# A nanobody against an ABM domain-containing protein

The target was an ABM domain-containing protein: MSIVATLELRLRPEKVEAAPAVLDEVLAETRAFAGNLGVEVLTDVEDPTRVTAFERWESLEHDAAYRAWRAGDGNRPALGALLAAPPVLTHWTTTGD

The starting binder was a nanobody (VHH): EVQLVESGGGLVQAGGSLRLSCAASGFTSSFPFMGWYRQAPGKQRVVVASIFDTGFEYYPDSVKGRFTISRDNAKNTVYLQMNSLKPEDTAVYYCAKVEDAFGTLVHWGQGTQVTVSS

Predicted structure:
């Protein structure tokens, strides 16, 4: 059963202008990972430091494989350099599936 | 301070088994990911097993069916059971506590050597 993952990011204020380029590169890898069904990037209408990656995955197993990879071989220090706080990950199912 | 101490490595013949242990202390984060990674000389550190607090386990195809991760939350310890070992499993094995979903903060153990002879 497909799932949604929301990954809430808090950017350092001085990194807001640089963040799109870094996120584009990182999320291209996410979109290419086995089981990813798409990623949308959401920015708060009033606070540009608040960004959420809205990700669709084929299953929780596919999401878990991706996170395990990102912590090892897929680690990208440039992403961590953007953040004021650790990202918050939440998993969802859609009602009506 | 987060500390991770691995044990259980050693020399084993192909086809044999080993069980690795990782005792963890000092954690203050609730992100629910721990795992085992390995690094062969000249290679990148890659995942071989991970476990989430929900009970989901991940294994890459290279070890699926041979390796099993488990957790004892009362002892704050994670285990890796490695069966049907092959020479290509030779590596330093690291326990990891991953603090966030992008791996921007990962606590690593010192590593334990596993050598599989043919």

Residues are numbered sequentially along each chain, not by an antibody convention. All structures and binding outcomes described here were computed, not measured.

The site had two parts. A target helix presented a row of alanines, A64, A65, A68 and A71, which the binder covered mainly with aromatic side chains and valines. Beside it lay a hydrophobic pocket around target L7, L9 and L79, bordered by P87 and L89, into which the binder's CDR3 loop reached. Each variant was built on and compared with the best design so far, called the template.

## CDR3 and the leucine pocket

The change T104->N replaced a CDR3 threonine that rested against target G80. Predicted binding deteriorated. The variant could not be placed reliably on the target, so no contacts explained the loss, although asparagine may have been too polar for this edge of the pocket.

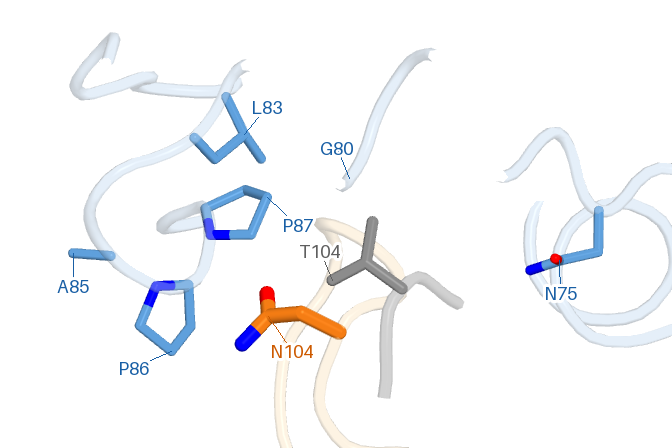
T104->N is laid onto the template's pose near target G80, L83 and P87, with the old side chain gray, the new one orange and target residues blue. These views use one predicted model apiece and draw its polar contacts as dashes; some don't hold up in repeat predictions, and the text doesn't count them.

F52->V + F102->D replaced two rings, one in CDR2 against target A64 and one in CDR3 among target L7, L9 and L79. With both changes, the binder was expected to hold the target more loosely. Its position was uncertain. Burying a carboxylate among leucines would probably be costly, but the smaller side chain at 52 could also have contributed.

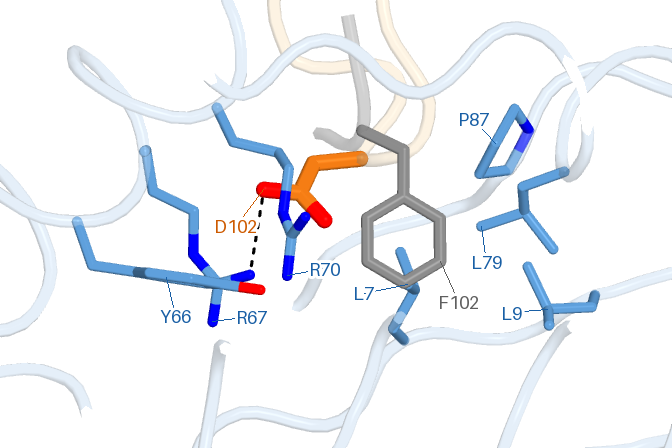
F102->D is shown with target L7, L9, Y66 and L79.

## CDR1 and the middle of the helix

F33->I exchanged the CDR1 ring lying on target R67 and A68 for a branched aliphatic group. Computed binding strength persisted, and the template was kept. Isoleucine only grazed R67, and binder Q44 lost its hydrogen bond to target D73, suggesting that neither the ring nor that bond was essential here.

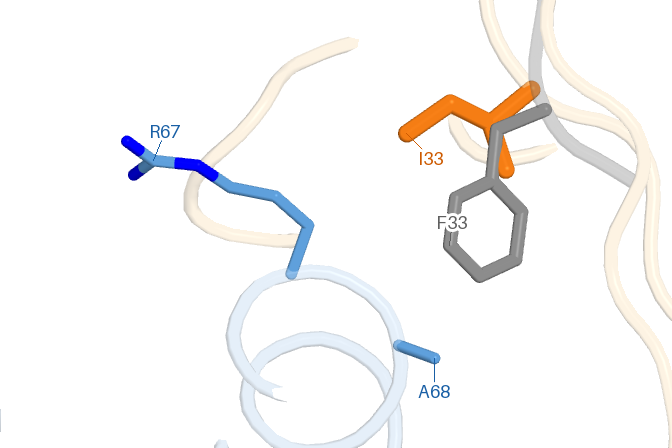
F33->I is shown beside target R67 and A68.

F33->W enlarged the same ring over target R67 and A68. The binder bearing it was predicted to underperform the template. No dependable pose emerged. Since isoleucine had been tolerated, the indole may have been too bulky.

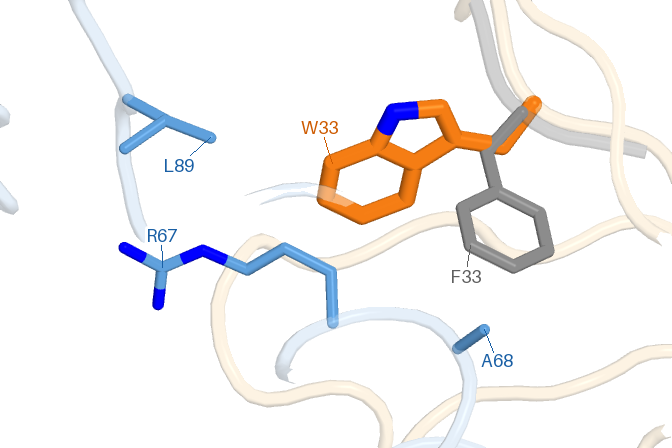
F33->W is laid onto the template's pose beside target R67, A68 and L89.

F33->R + D100->S put a positive charge at that position and removed a CDR3 carboxylate that touched target P87. Modelled binding deteriorated, and the complex had no well-defined arrangement. Repulsion between the new arginine and target R67 was plausible, but could not be separated from the effect of the serine.

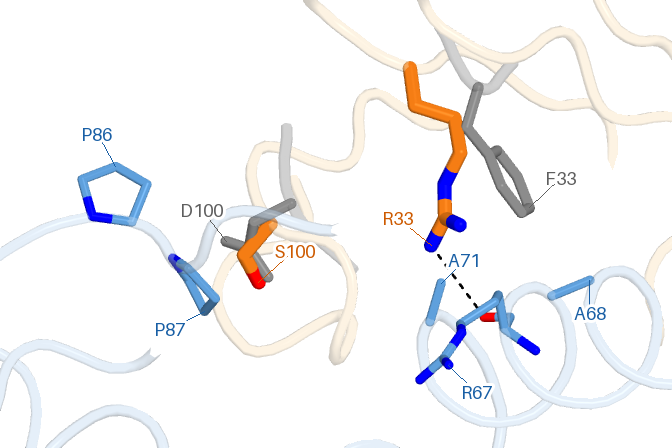
F33->R + D100->S is shown with target R67, A68 and P87.

## The rim of the pocket

G103->Q added a side chain to a CDR3 glycine whose backbone formed a hydrogen bond with target N75. The resulting binder was predicted to bind more loosely. Its contacts could not be established. Glycine takes little room and permits unusual backbone angles, and the loop may have needed either property.

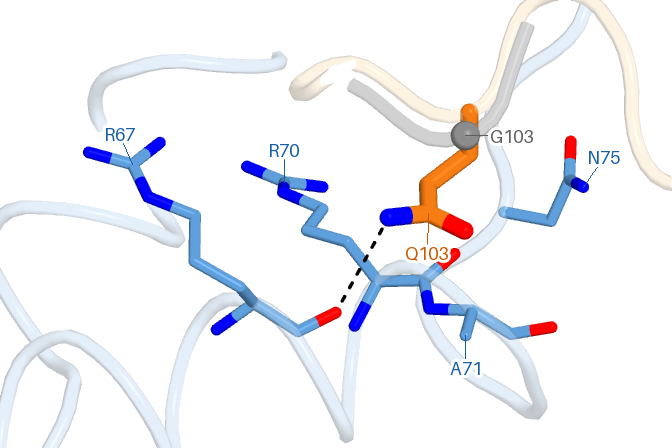
G103->Q is shown with target R70, A71 and N75.

A101->P + T104->L altered two CDR3 residues that touched target L89 and G80, respectively. For this variant, predicted binding strength grew, and it became the template. Binder P101 reached target L7 as well as L89, and binder L104 reached target P87 as well as G80, although binder F102 lost target L9. Proline may have steadied the loop while leucine covered more of the nonpolar rim, but neither change was tested alone.

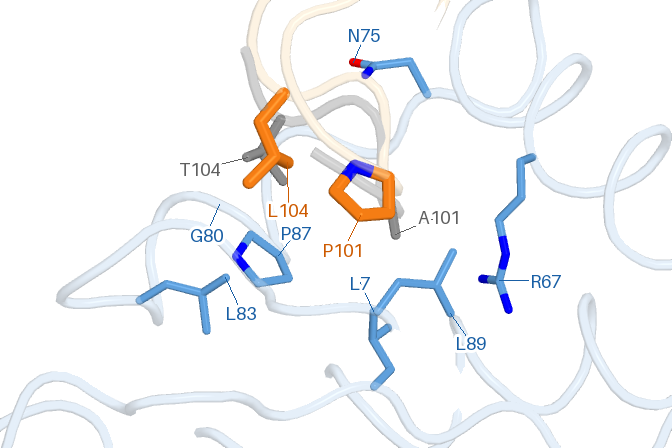
A101->P + T104->L is shown with target L7, G80, P87 and L89.

Y58->N + G103->I replaced a CDR2 tyrosine lying across target E61, A64 and A65, together with the glycine bonded to target N75. In the predictions, this binder fell far short of the template. It could not be positioned with confidence. Crowding at 103 would fit the earlier glutamine result, though loss of the aromatic ring might have mattered as much.

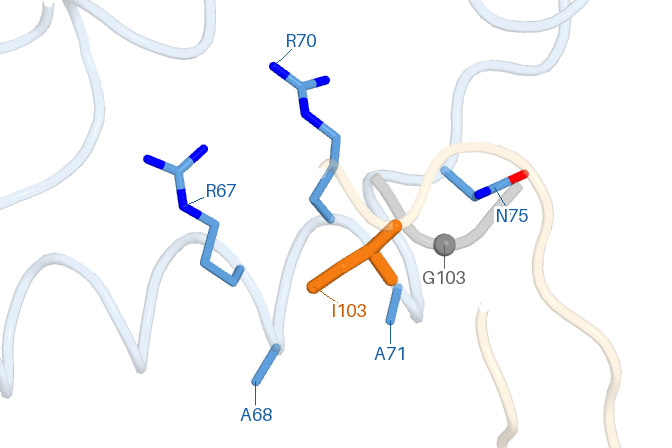
G103->I is shown with target R70, A71 and N75.

## Along the helical face

P32->Y changed a CDR1 proline that had no consistent contact with the target. Computed binding improved greatly, and the change was carried forward. The tyrosine lay against target R67 and L89. Binder F102 gained target L9 and L83 while leaving R70, and binder F33 and P101 lost target R67 and L7, respectively. The new ring probably filled unused space between helix and strand, where it could meet both the flat end of an arginine and a leucine. Removing proline may also have let the loop adjust.

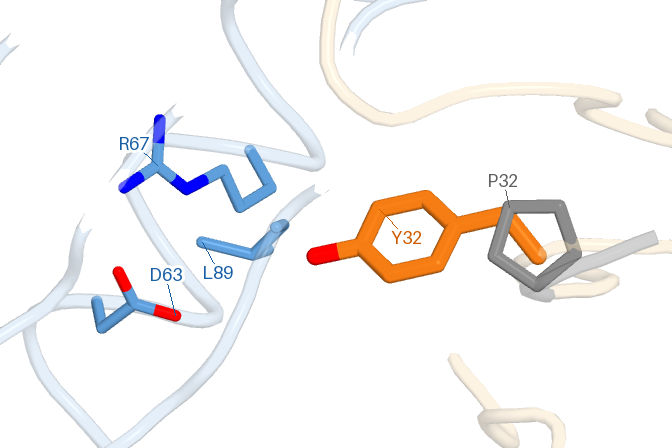
P32->Y is shown with target D63, R67 and L89.

V98->D introduced a charge where a CDR3 valine touched target A71. With aspartate in place, the binder was expected to bind far more loosely. The A71 contact remained, while other CDR3 contacts shifted around the pocket. An alanine methyl group offers a carboxylate nothing in exchange for the water it sheds, which was the likely penalty.

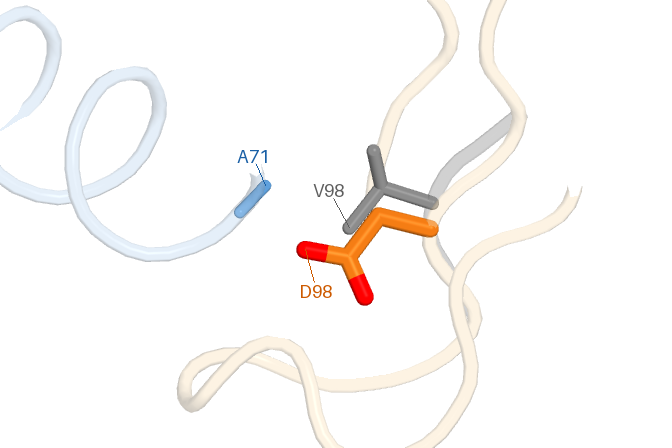
V98->D is shown against target A71.

F56->N replaced the CDR2 ring covering target L60, E61 and A64. Predicted binding strength shrank sharply. Asparagine made no lasting contact, and binder Y37 and F102 lost their packing against target A68 and L83, respectively. A short polar side chain apparently could not replace the broad nonpolar cover at this end of the helix.

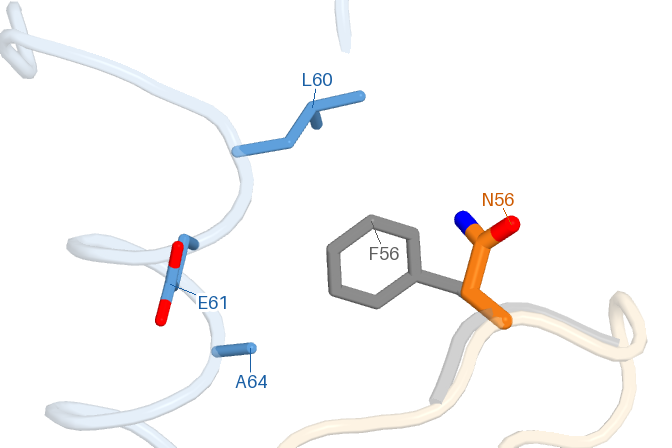
F56->N is shown with target L60, E61 and A64.

Y58->H + L104->V reduced both the ring on target E61, A64 and A65 and the side chain on target G80. This binder underperformed the template by a wide computed margin. Histidine kept the alanines but lost E61, while valine still touched G80. Also lost were the salt bridge from binder K64 to target E61, the backbone hydrogen bond from binder R45 to target D73, and the contact of binder F102 with target L83. Either smaller residue could have loosened the fit.

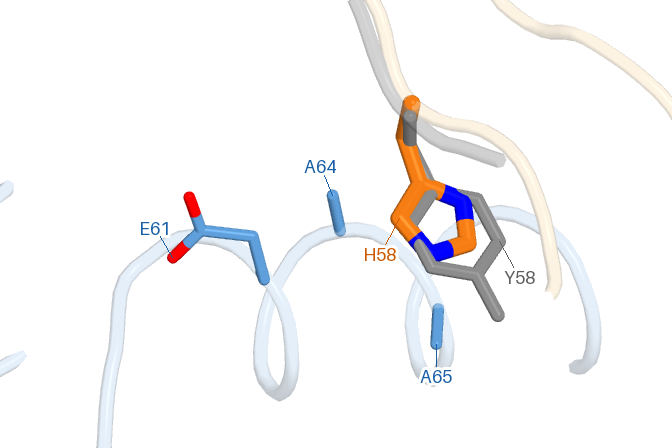
Y58->H is shown with target E61, A64 and A65.

V98->L lengthened the side chain on target A71 while keeping it nonpolar. Modelled binding deteriorated markedly. Leucine still touched A71, and some contacts formed elsewhere, but binder Y32 lost target R67, binder F33 lost target A71, and binder R45 lost its bond to target D73. Together with the aspartate result, this suggested that position 98 needed to be both compact and nonpolar.

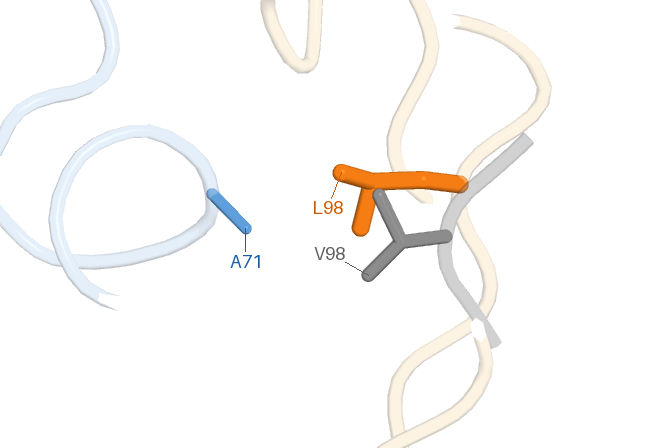
V98->L is shown against target A71.

## The pocket interior

Y58->R + F102->Y replaced the tyrosine on target E61, A64 and A65 and added a hydroxyl to the ring among target L7, L9, L79, L83 and P87. The binder was then predicted to hold the target much more loosely. Arginine touched only A65, forming no salt bridge with E61. Binder Y102 kept most of the pocket contacts, added target Y66 and R70, and formed a hydrogen bond with target E55. That bond apparently did not repay the reduced cover on the helix, the burial of a polar group, or both.

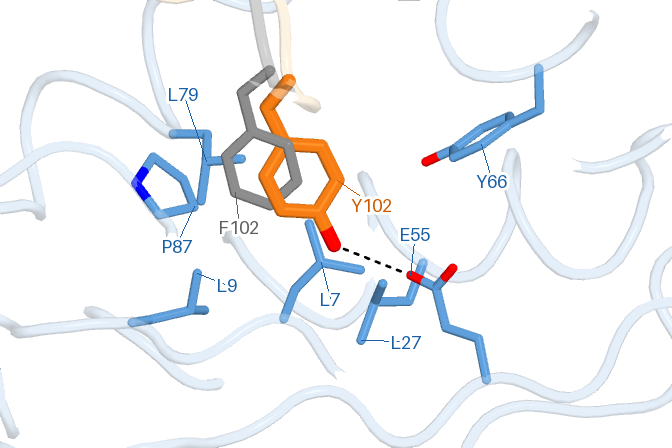
F102->Y is shown with target L7, L9, E55, Y66 and L79.

F102->M put a flexible thioether in place of the ring among the same target leucines and P87. Computed binding strength grew, and this variant became the template. Methionine kept target L7, L79 and P87, and exchanged L9 and L83 for Y66 and R70. Binder F33 regained target R67 and binder D100 touched target P87. The hydrogen bond to target D73 passed from binder R45 to Q44, and binder W108 left target G72. A pliable nonpolar chain may have fitted the pocket while letting its neighbors settle better.

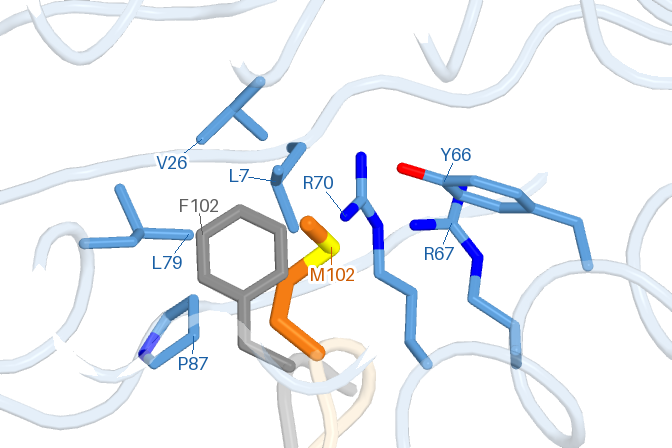
F102->M is shown with target L7, Y66, R70, L79 and P87.

F33->E + M102->L replaced the ring on target R67, A68 and A71 and the methionine contacting target L7, Y66, R70, L79 and P87. The binder bearing both was predicted to underperform the template. Glutamate touched only A68, without pairing with R67, and leucine missed Y66 and R70. Binder P101 and L104 also lost target P87 and L79, respectively. Reduced packing at either changed position could have explained the result.

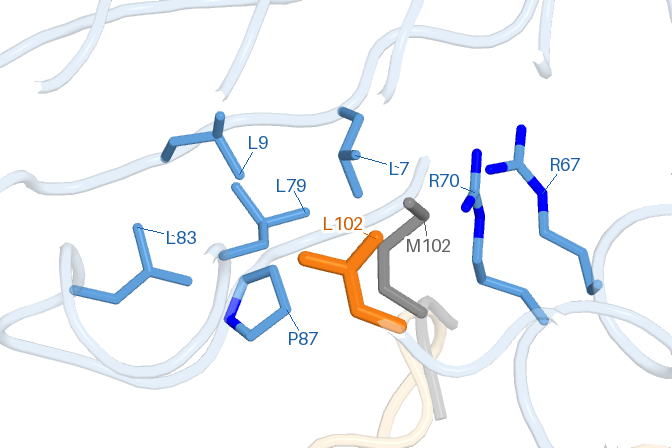
M102->L is shown with target L7, R70, L79 and P87.

## The interface as a whole

The best design carried P32->Y + A101->P + F102->M + T104->L. Its interface was modelled with confidence, and its predicted binding was far better than that of the starting binder.

Its sequence was: EVQLVESGGGLVQAGGSLRLSCAASGFTSSFYFMGWYRQAPGKQRVVVASIFDTGFEYYPDSVKGRFTISRDNAKNTVYLQMNSLKPEDTAVYYCAKVEDPMGLLVHWGQGTQVTVSS

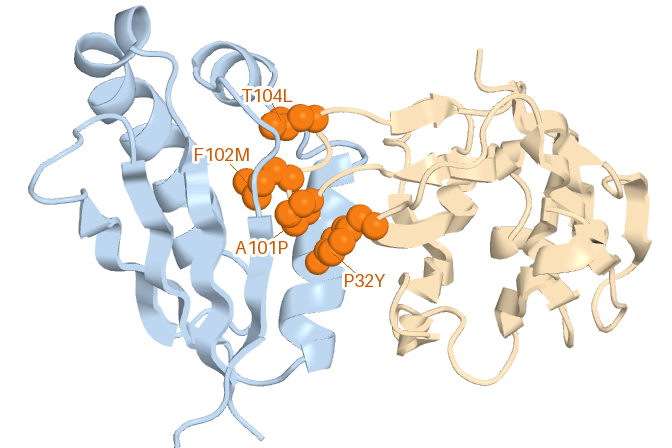
The final complex is shown with the target pale blue, the binder pale orange and the side chains that differ from the start as orange spheres.

Along the target helix, the predictions favored broad aromatic cover. The clearest cases were binder Y32 against target R67 and binder F56 over target L60, E61 and A64. Binder F52 and Y58 also appeared worth keeping, though each was changed only alongside another residue. Binder position 33 accepted phenylalanine or isoleucine, while position 98 favored a compact valine against target A71.

In the pocket, the predictions favored methionine over phenylalanine at binder position 102, with the pair P101 and L104 on the rim and G103 keeping its backbone bond to target N75. They argued against extra bulk at binder positions 33, 98 and 103, and against short polar side chains at 56, 98 and 104. Every variant that put a charge on a packing position was predicted to bind less well, even with an opposite charge nearby. Overall, the predictions favored nonpolar and aromatic side chains closely matched to the space available.